Researcher: The target is a GntR family transcriptional regulator from Chthoniobacter flavus.

Target sequence: MLPFPLQIQPGLPISEQVVYAVKKAVISGLLKPGSRFPSVRAVSQELRIHPNTAHKAIGVLIDEGLLEVHPGIGTVVGQLPSAPSAKELKLFAGQVERLVVEAKNRRLRLDELQAMIERQWNRLTTR

Starting nanobody, numbered sequentially along the chain: QVQLVETGGGLVQPGGSLRLSCAASGFTFSESIVGWARQVPGKGLEWVSYITASGRIRYQDSVKGRFTISRDNAKSTVYLQMNSLKPEDTAVYYCATVYYDEDLGDYRASWGQGTQVTVSS

The predicted pose of the binder on its target:
Amino acid sequence: MLPFPLQIQPGLPISEQVVYAVKKAVISGLLKPGSRFPSVRAVSQELRIHPNTAHKAIGVLIDEGLLEVHPGIGTVVGQLPSAPSAKELKLFAGQVERLVVEAKNRRLRLDELQAMIERQWNRLTTR
Amino acid sequence: QVQLVETGGGLVQPGGSLRLSCAASGFTFSESIVGWARQVPGKGLEWVSYITASGRIRYQDSVKGRFTISRDNAKSTVYLQMNSLKPEDTAVYYCATVYYDEDLGDYRASWGQGTQVTVSS
Repeated sequence: MLPFPLQIQPGLPISEQVVYAVKKAVISGLLKPGSRFPSVRAVSQELRIHPNTAHKAIGVLIDEGLLEVHPGIGTVVGQLPSAPSAKELKLFAGQVERLVVEAKNRRLRLDELQAMIERQWNRLTTR
Repeated sequence: QVQLVETGGGLVQPGGSLRLSCAASGFTFSESIVGWARQVPGKGLEWVSYITASGRIRYQDSVKGRFTISRDNAKSTVYLQMNSLKPEDTAVYYCATVYYDEDLGDYRASWGQGTQVTVSS
């Protein structure tokens, strides 16, 4: 049994869905820093996905620092940095621009978009 | 067989600099995450810095701006330039690599024997 919820959806790369599910579990407090994380084999078996797909997803999480490999223990959930860098903020601003373009294309009002964002922020706040 | 050999440690005064080197063999260096960890007295091992195969670099917040990691794939060597050293940087520094082990079905880390860095007046 995986320590994070995931229901694989068609139309999106499986490895990206795994990465996102883990990120969401960390932000919401479901996965706590320092806790053990399942092996590549375990993730592959539980999700019934190819080991290469599981390996790719976990590799991304290690590269980004959400997961860490510790000797004698295995893979654990990493400590999140206290604040983003200027470079990280600039990259995130591009993602926000894309969201706004999509929202305007669908004729959302600003207040509607803000309300949607606020709802998700509050729902994903650590309990 | 994976081998990682650290050099460059020593005793240095606060504010000084050291350059650590790590010679690596027994694995595909250019495809591995490589970096440095340290054992501070009274604490467990902690990552200091790493650089991925794609060149993405991460630093622990306490060393950011003072330490610089680099790699030379042609020489299978990773470096750590440590500037503005502080007494709290005193530790055994280990070269490390993280790679996917297909037989294990997971990532594993390999470590060198370590080099002592002591920052003391």

Every structure and binding outcome here comes from computation, not from measurement.

The first trial is Leu104Phe, in the nanobody's CDR3. What happens?

Modeller: It is predicted to destabilize the complex. Leu104 hydrogen bonds to the target's Arg41 through its backbone, which phenylalanine could also do, so that contact doesn't explain the loss. The variant has no reliable docked position, and the starting design remains the template.

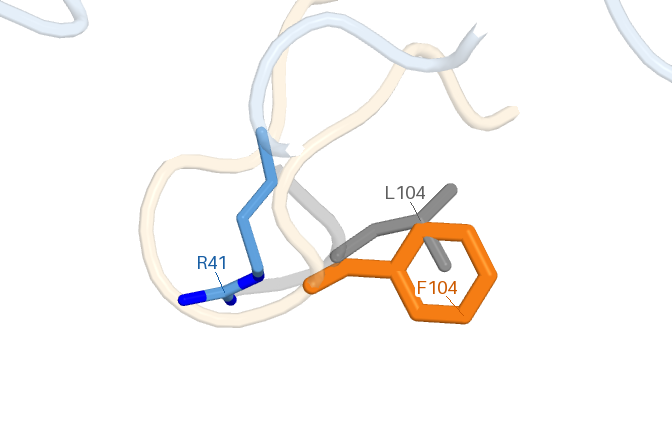
Leu104Phe beside the target's Arg41, with the old side chain gray, the new one orange and target residues blue. These views use one predicted model apiece and draw its polar contacts as dashes; only those that persist from model to model count as bonds in the text.

Researcher: What about Ile33Val + Asp103Gly + Leu104Phe + Ala109Gly?

Modeller: The set is predicted to be strongly deleterious, and its placement is uncertain. In the template, Ile33 of CDR1 rests against the target's Ile62, the backbones of Asp103 and Leu104 bond to Arg41, and Ala109 grazes Val69. Two new glycines might loosen CDR3, but the extra loss beyond Leu104Phe can't be assigned to one change.

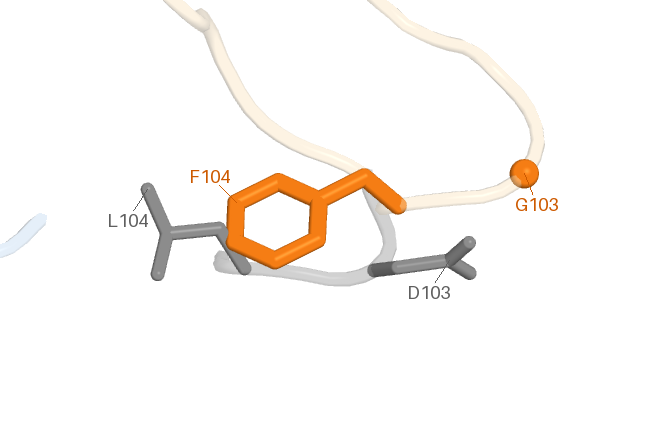
Leu104Phe and Asp103Gly, with the variant laid onto the template's pose.

Researcher: And Arg58Gln, in CDR2?

Modeller: That is predicted to be deleterious. Arg58 donates a hydrogen bond to the backbone of the target's Glu64. Glutamine is shorter and uncharged, so it may suit this acidic region less well, though the model is too uncertain to show where it goes.

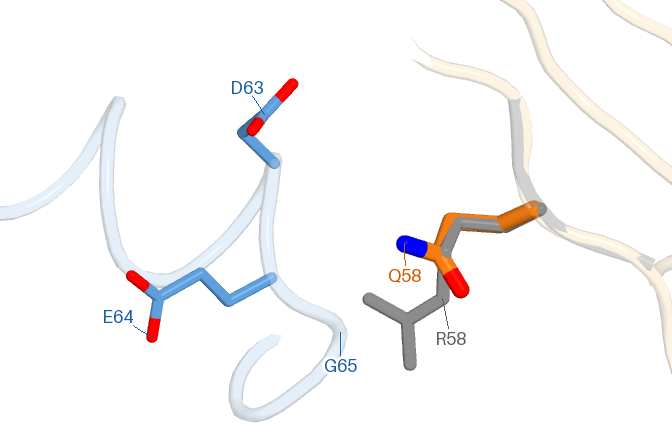
Arg58Gln overlaid on the template's pose, near the target's Asp63, Glu64 and Gly65.

Researcher: How does Asp106Tyr fare in CDR3?

Modeller: It is predicted to destabilize the complex greatly. Asp106 lies against the target's Ser39 and hydrogen bonds to the backbone of Val40. A compact carboxylate is a good acceptor for a backbone amide, and a bulky ring probably can't copy that geometry. No dependable binding mode emerges for the variant.

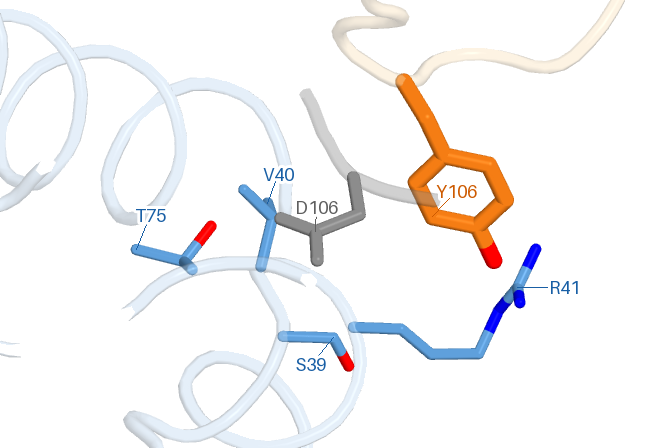
Asp106Tyr overlaid on the template's pose, with the target's Ser39, Val40, Arg41 and Thr75.

Researcher: What does Tyr100Asp do in the same loop?

Modeller: This is predicted to be highly deleterious. The Tyr100 ring covers the target's Val40 and His55, both in helices. The variant can't be placed with confidence, but aspartate would presumably leave that surface exposed and put a charge beside a nonpolar side chain.

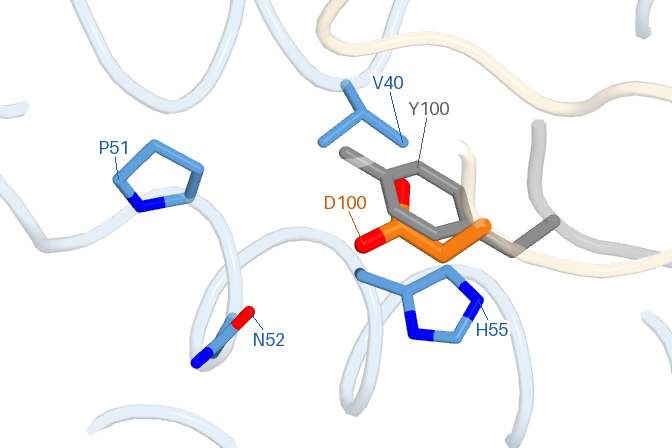
Tyr100Asp among the target's Val40, Pro51, Asn52 and His55.

Researcher: What comes of Thr52Leu + Arg56Tyr + Gly105Thr + Ala109Ser?

Modeller: Together they are predicted to destabilize the complex, and the docking becomes uncertain. In CDR2, Thr52 hydrogen bonds to the target's Asp63 and Arg56 forms a salt bridge with it; the changes remove that hydroxyl and that charge. Gly105 pairs backbone to backbone with Val40 and Arg41, where threonine might crowd the fit. Ala109 has only its light contact with Val69 to lose. The effects can't be separated.

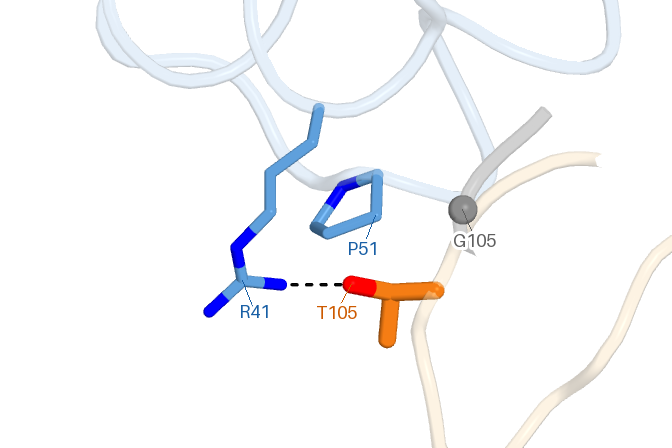
Gly105Thr near the target's Arg41 and Pro51.

Researcher: And Tyr107Ile, in CDR3?

Modeller: It is predicted to be deleterious. Tyr107 nestles among the target's Val40, His55, Ile58, Gly59 and Ile62, with hydrogen bonds to the His55 side chain and the backbone of His55 and Gly59. Isoleucine is hydrophobic but lacks the ring's reach and the hydroxyl, which may be why no clear arrangement is found.

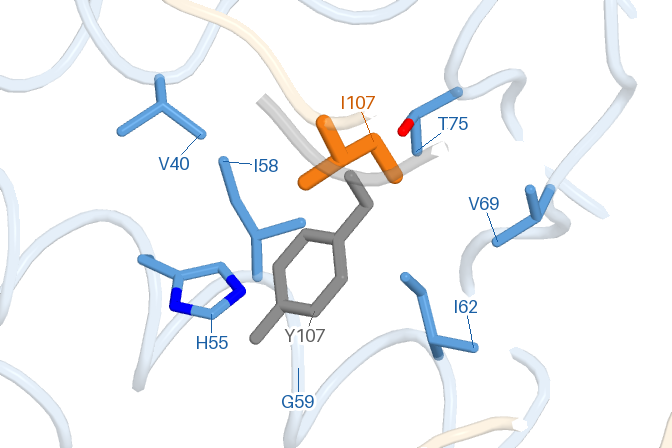
Tyr107Ile with the target's Val40, His55, Ile58, Gly59 and Ile62.

Researcher: What about reversing a CDR3 charge with Glu102Arg?

Modeller: The change is predicted to stabilize the complex, and it enters the template. Both glutamate and arginine only brush the target's Arg41, so local contacts don't explain the gain. The new interactions are in CDR2, where the backbones of Ala53 and Ser54 now hydrogen bond to the target's Asp63. The effect may be indirect, through how the nanobody sits.

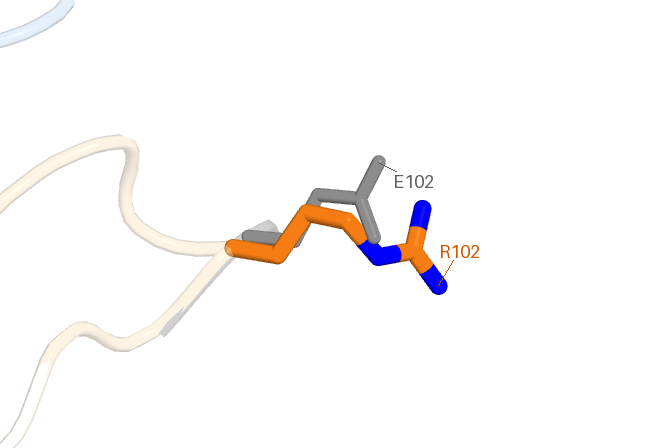
Glu102Arg, with no target residue close enough to be drawn.

Researcher: How does Arg58Lys do on that template?

Modeller: It is predicted to be strongly deleterious. Arg58 has no persistent target contact in this template, and the lysine variant has no trustworthy placement. The charge is conserved, and the contacts offer no explanation.

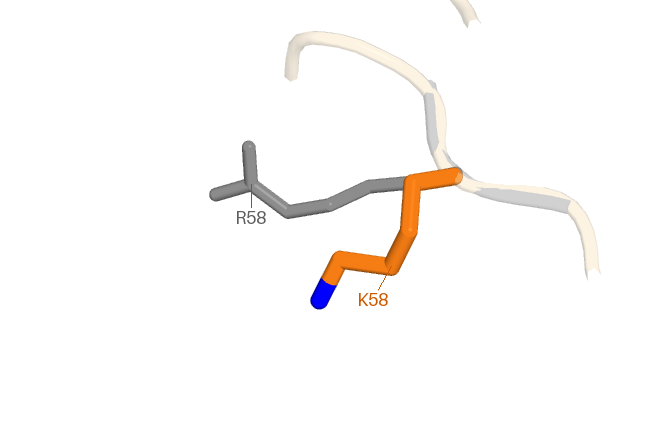
Arg58Lys laid onto the template's pose, with no target residue close enough to be drawn.

Researcher: What happens with Tyr107Leu?

Modeller: This one is predicted to destabilize the complex severely. Tyr107 keeps its earlier contacts here and also reaches the target's Val69, whereas the leucine variant docks ambiguously. With isoleucine also losing, the site seems to need more than hydrophobicity, probably the ring, its hydroxyl or both.

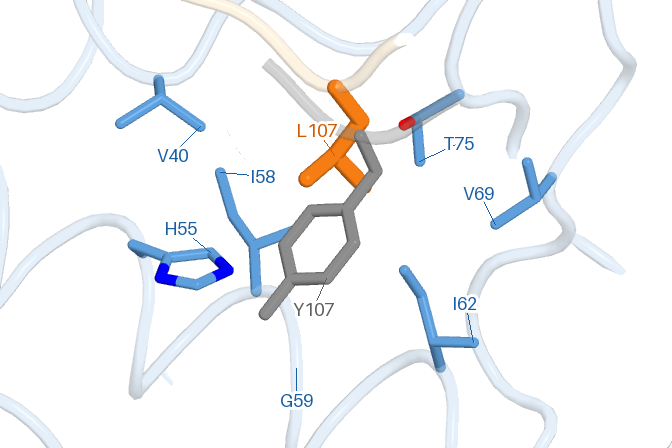
Tyr107Leu surrounded by the target's Val40, His55, Ile58, Gly59, Ile62 and Val69.

Researcher: And Asp106Gln?

Modeller: It is predicted to be deleterious. Glutamine still lies against the target's Ser39, but trades the hydrogen bond to the Val40 backbone for one to Thr75. The trade appears to be a poor one, perhaps because the short, charged aspartate anchors the loop better.

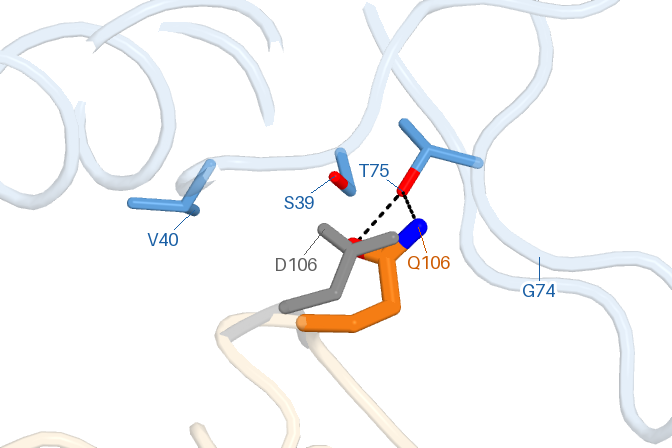
Asp106Gln near the target's Ser39, Val40, Gly74 and Thr75.

Researcher: What does Ala109Ile do, further along CDR3?

Modeller: It is predicted to be beneficial and is carried forward. Ala109 contacts the target's Pro71 in this template, while isoleucine spans both Val69 and Pro71, plausibly burying more of that nonpolar patch. Other contacts appear too. Framework Leu45 meets Pro71, framework Trp47 hydrogen bonds to the Val69 backbone, and Tyr50 of CDR2 bonds to Glu68. The nanobody seems to settle along this target strand.

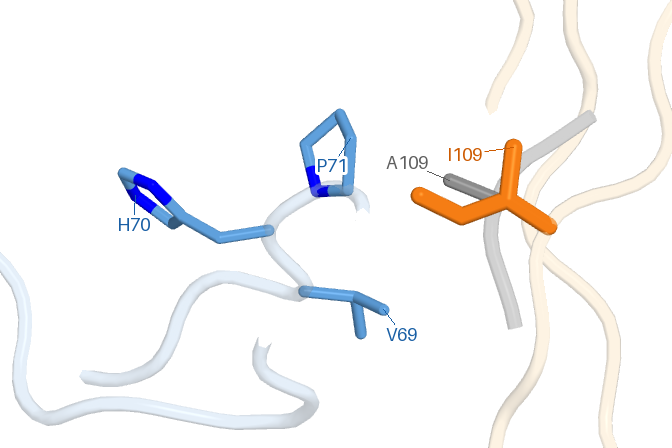
Ala109Ile beside the target's Val69, His70 and Pro71.

Researcher: What if Arg58Lys is made on this template?

Modeller: Here it is predicted to be neutral, so the template keeps arginine. Arg58 now forms a salt bridge with the target's Glu68, and lysine preserves it while lying against that residue. Either positive side chain seems to serve. The contrast with the earlier trial shows how much a change can depend on its background.

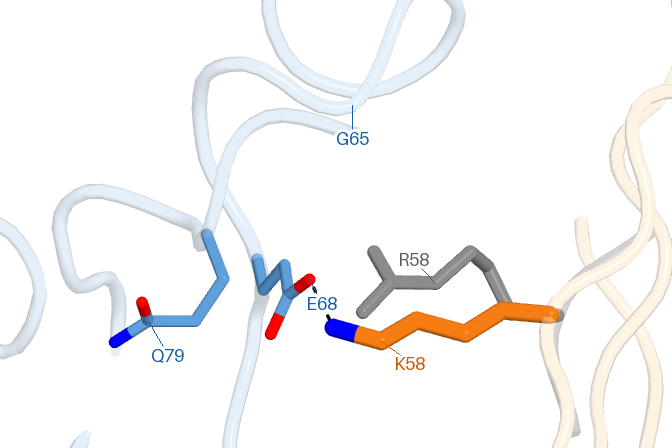
Arg58Lys with the target's Gly65, Glu68 and Gln79.

Researcher: What about Ile33Leu + Thr52Ser + Arg58Lys + Arg108Thr?

Modeller: The combination is predicted to stabilize the complex and becomes the template. Ser52 retains threonine's contacts with the target's Asp63 and adds a hydrogen bond to its backbone, perhaps because a smaller residue can approach more closely. Lys58 keeps the Glu68 salt bridge. Leu33 touches Ile62 more lightly than isoleucine does, and Thr108 in CDR3 skims Val69, where arginine has no lasting contact. Arg58Lys is neutral alone, but no single change can be credited with the gain.

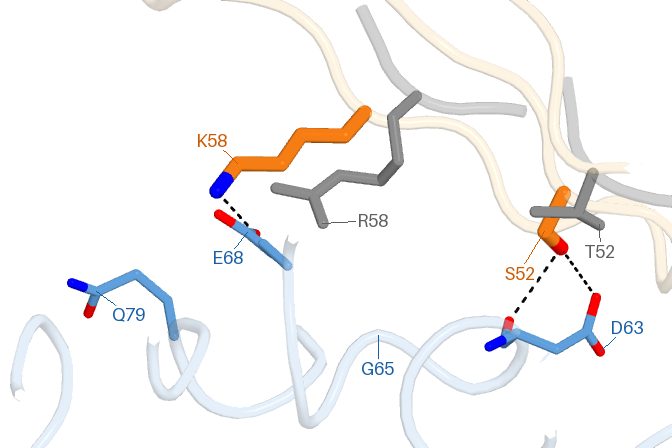
Thr52Ser and Arg58Lys near the target's Asp63, Gly65, Glu68 and Gln79.

Researcher: How does Leu33Met compare?

Modeller: It is predicted to be neutral, and leucine stays. The flexible methionine makes fuller contact with the target's Ile62, yet the design is no better, which suggests that closer packing at this spot adds little.

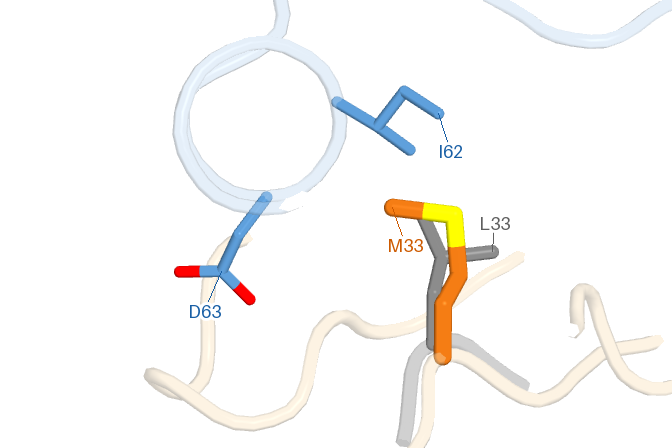
Leu33Met next to the target's Ile62 and Asp63.

Researcher: And Asp106Tyr in the present background?

Modeller: Again it is predicted to destabilize the complex. Tyrosine loses the hydrogen bond to the target's Val40 backbone and only grazes Ser39. The nanobody's Ser54 gains a backbone hydrogen bond to the target's Lys87, apparently without making up the loss. As with glutamine, giving up the Val40 bond accompanies a poorer result.

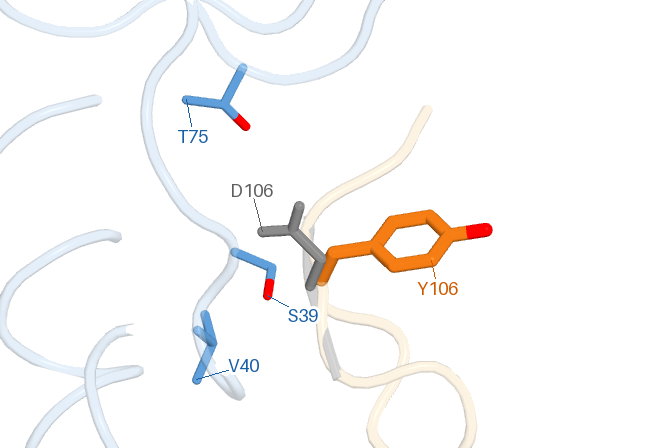
Asp106Tyr beside the target's Ser39, Val40 and Thr75.

Researcher: What comes of Leu33Asp + Asp103Gln + Leu104Glu + Asp106Arg?

Modeller: These are predicted to be highly deleterious as a group. Asp33 puts a negative charge close to the target's Asp63, which loses its packing with Ser52, its backbone bond to Ser52 and its bond to the Ala53 backbone. Arg106 gives up the Val40 hydrogen bond and makes only glancing contact with Ser39 and Val40. Gln103 and Glu104 keep the backbone bonds to Arg41. Repulsion and the lost anchor are both plausible causes, but neither is isolated.

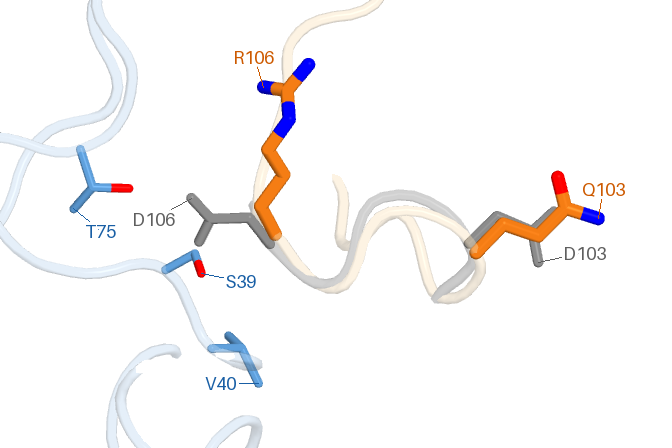
Asp106Arg and Asp103Gln with the target's Ser39, Val40 and Thr75.

Researcher: What does Ser54Arg do in CDR2?

Modeller: It is predicted to be neutral, leaving the template unchanged. Ser54 hydrogen bonds to the target's Asp63 through both backbone and side chain. Arginine instead lies against Asp63 and forms salt bridges with it and Glu64. Exposed salt bridges compete with water, so the exchange may be about even.

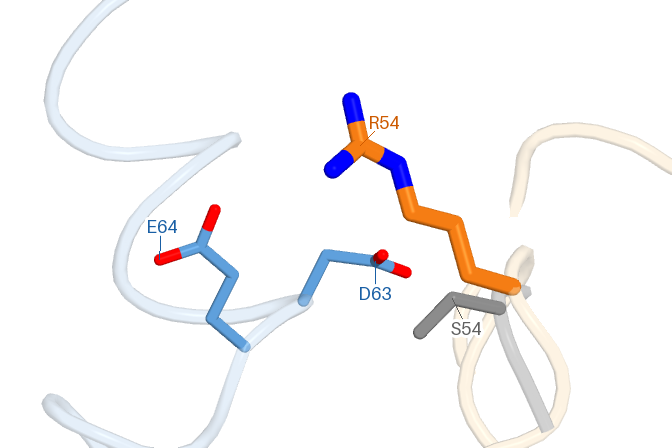
Ser54Arg near the target's Asp63 and Glu64.

Researcher: Which design is best overall?

Modeller: The one carrying Ile33Leu + Thr52Ser + Arg58Lys + Glu102Arg + Arg108Thr + Ala109Ile. It is predicted to form a far more stable complex than the starting design, with a confidently modelled interface.

Final sequence: QVQLVETGGGLVQPGGSLRLSCAASGFTFSESLVGWARQVPGKGLEWVSYISASGRIKYQDSVKGRFTISRDNAKSTVYLQMNSLKPEDTAVYYCATVYYDRDLGDYTISWGQGTQVTVSS

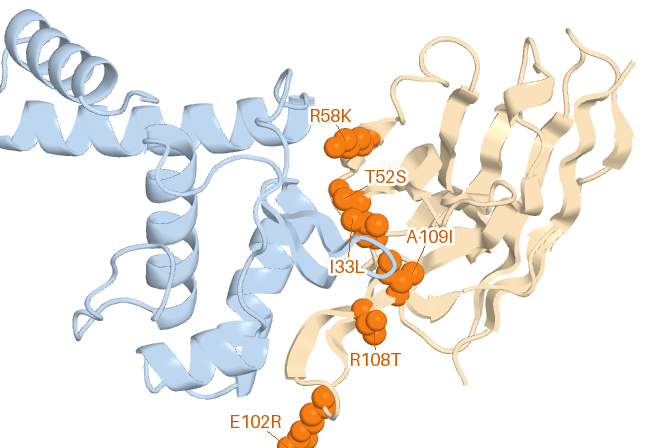
The whole final complex, with the target pale blue, the nanobody pale orange and side chains that differ from the start as orange spheres.

Researcher: So what does this target want from a binder?

Modeller: The predictions favor tyrosines at nanobody positions 100 and 107, covering the target's Val40 and the helix face from His55 to Ile62. Beside them, the backbone of residues 103 to 105 bonds to Arg41, and a compact aspartate at 106 holds the Val40 backbone. A larger hydrophobic residue at 109, here isoleucine, suits Val69 and Pro71, supported by Val98 and framework Leu45, Trp47 and Trp111.

On the acidic side, they favor hydrogen bond donors at binder positions 52 to 54 facing the target's Asp63, and arginine or lysine at 58 when it can reach Glu68. Arg56 ends up against Glu64 and Pro81, paired with Glu88. Arginine at 102 is also favored, for reasons its own contacts don't reveal.

The predictions argue against aliphatic replacements at 107, aspartate at 100, phenylalanine at 104 and longer or bulkier side chains at 106. Less certainly, they discourage a negative charge near the target's Asp63. Extra packing at 33 or extra salt bridges at 54 bring no predicted gain.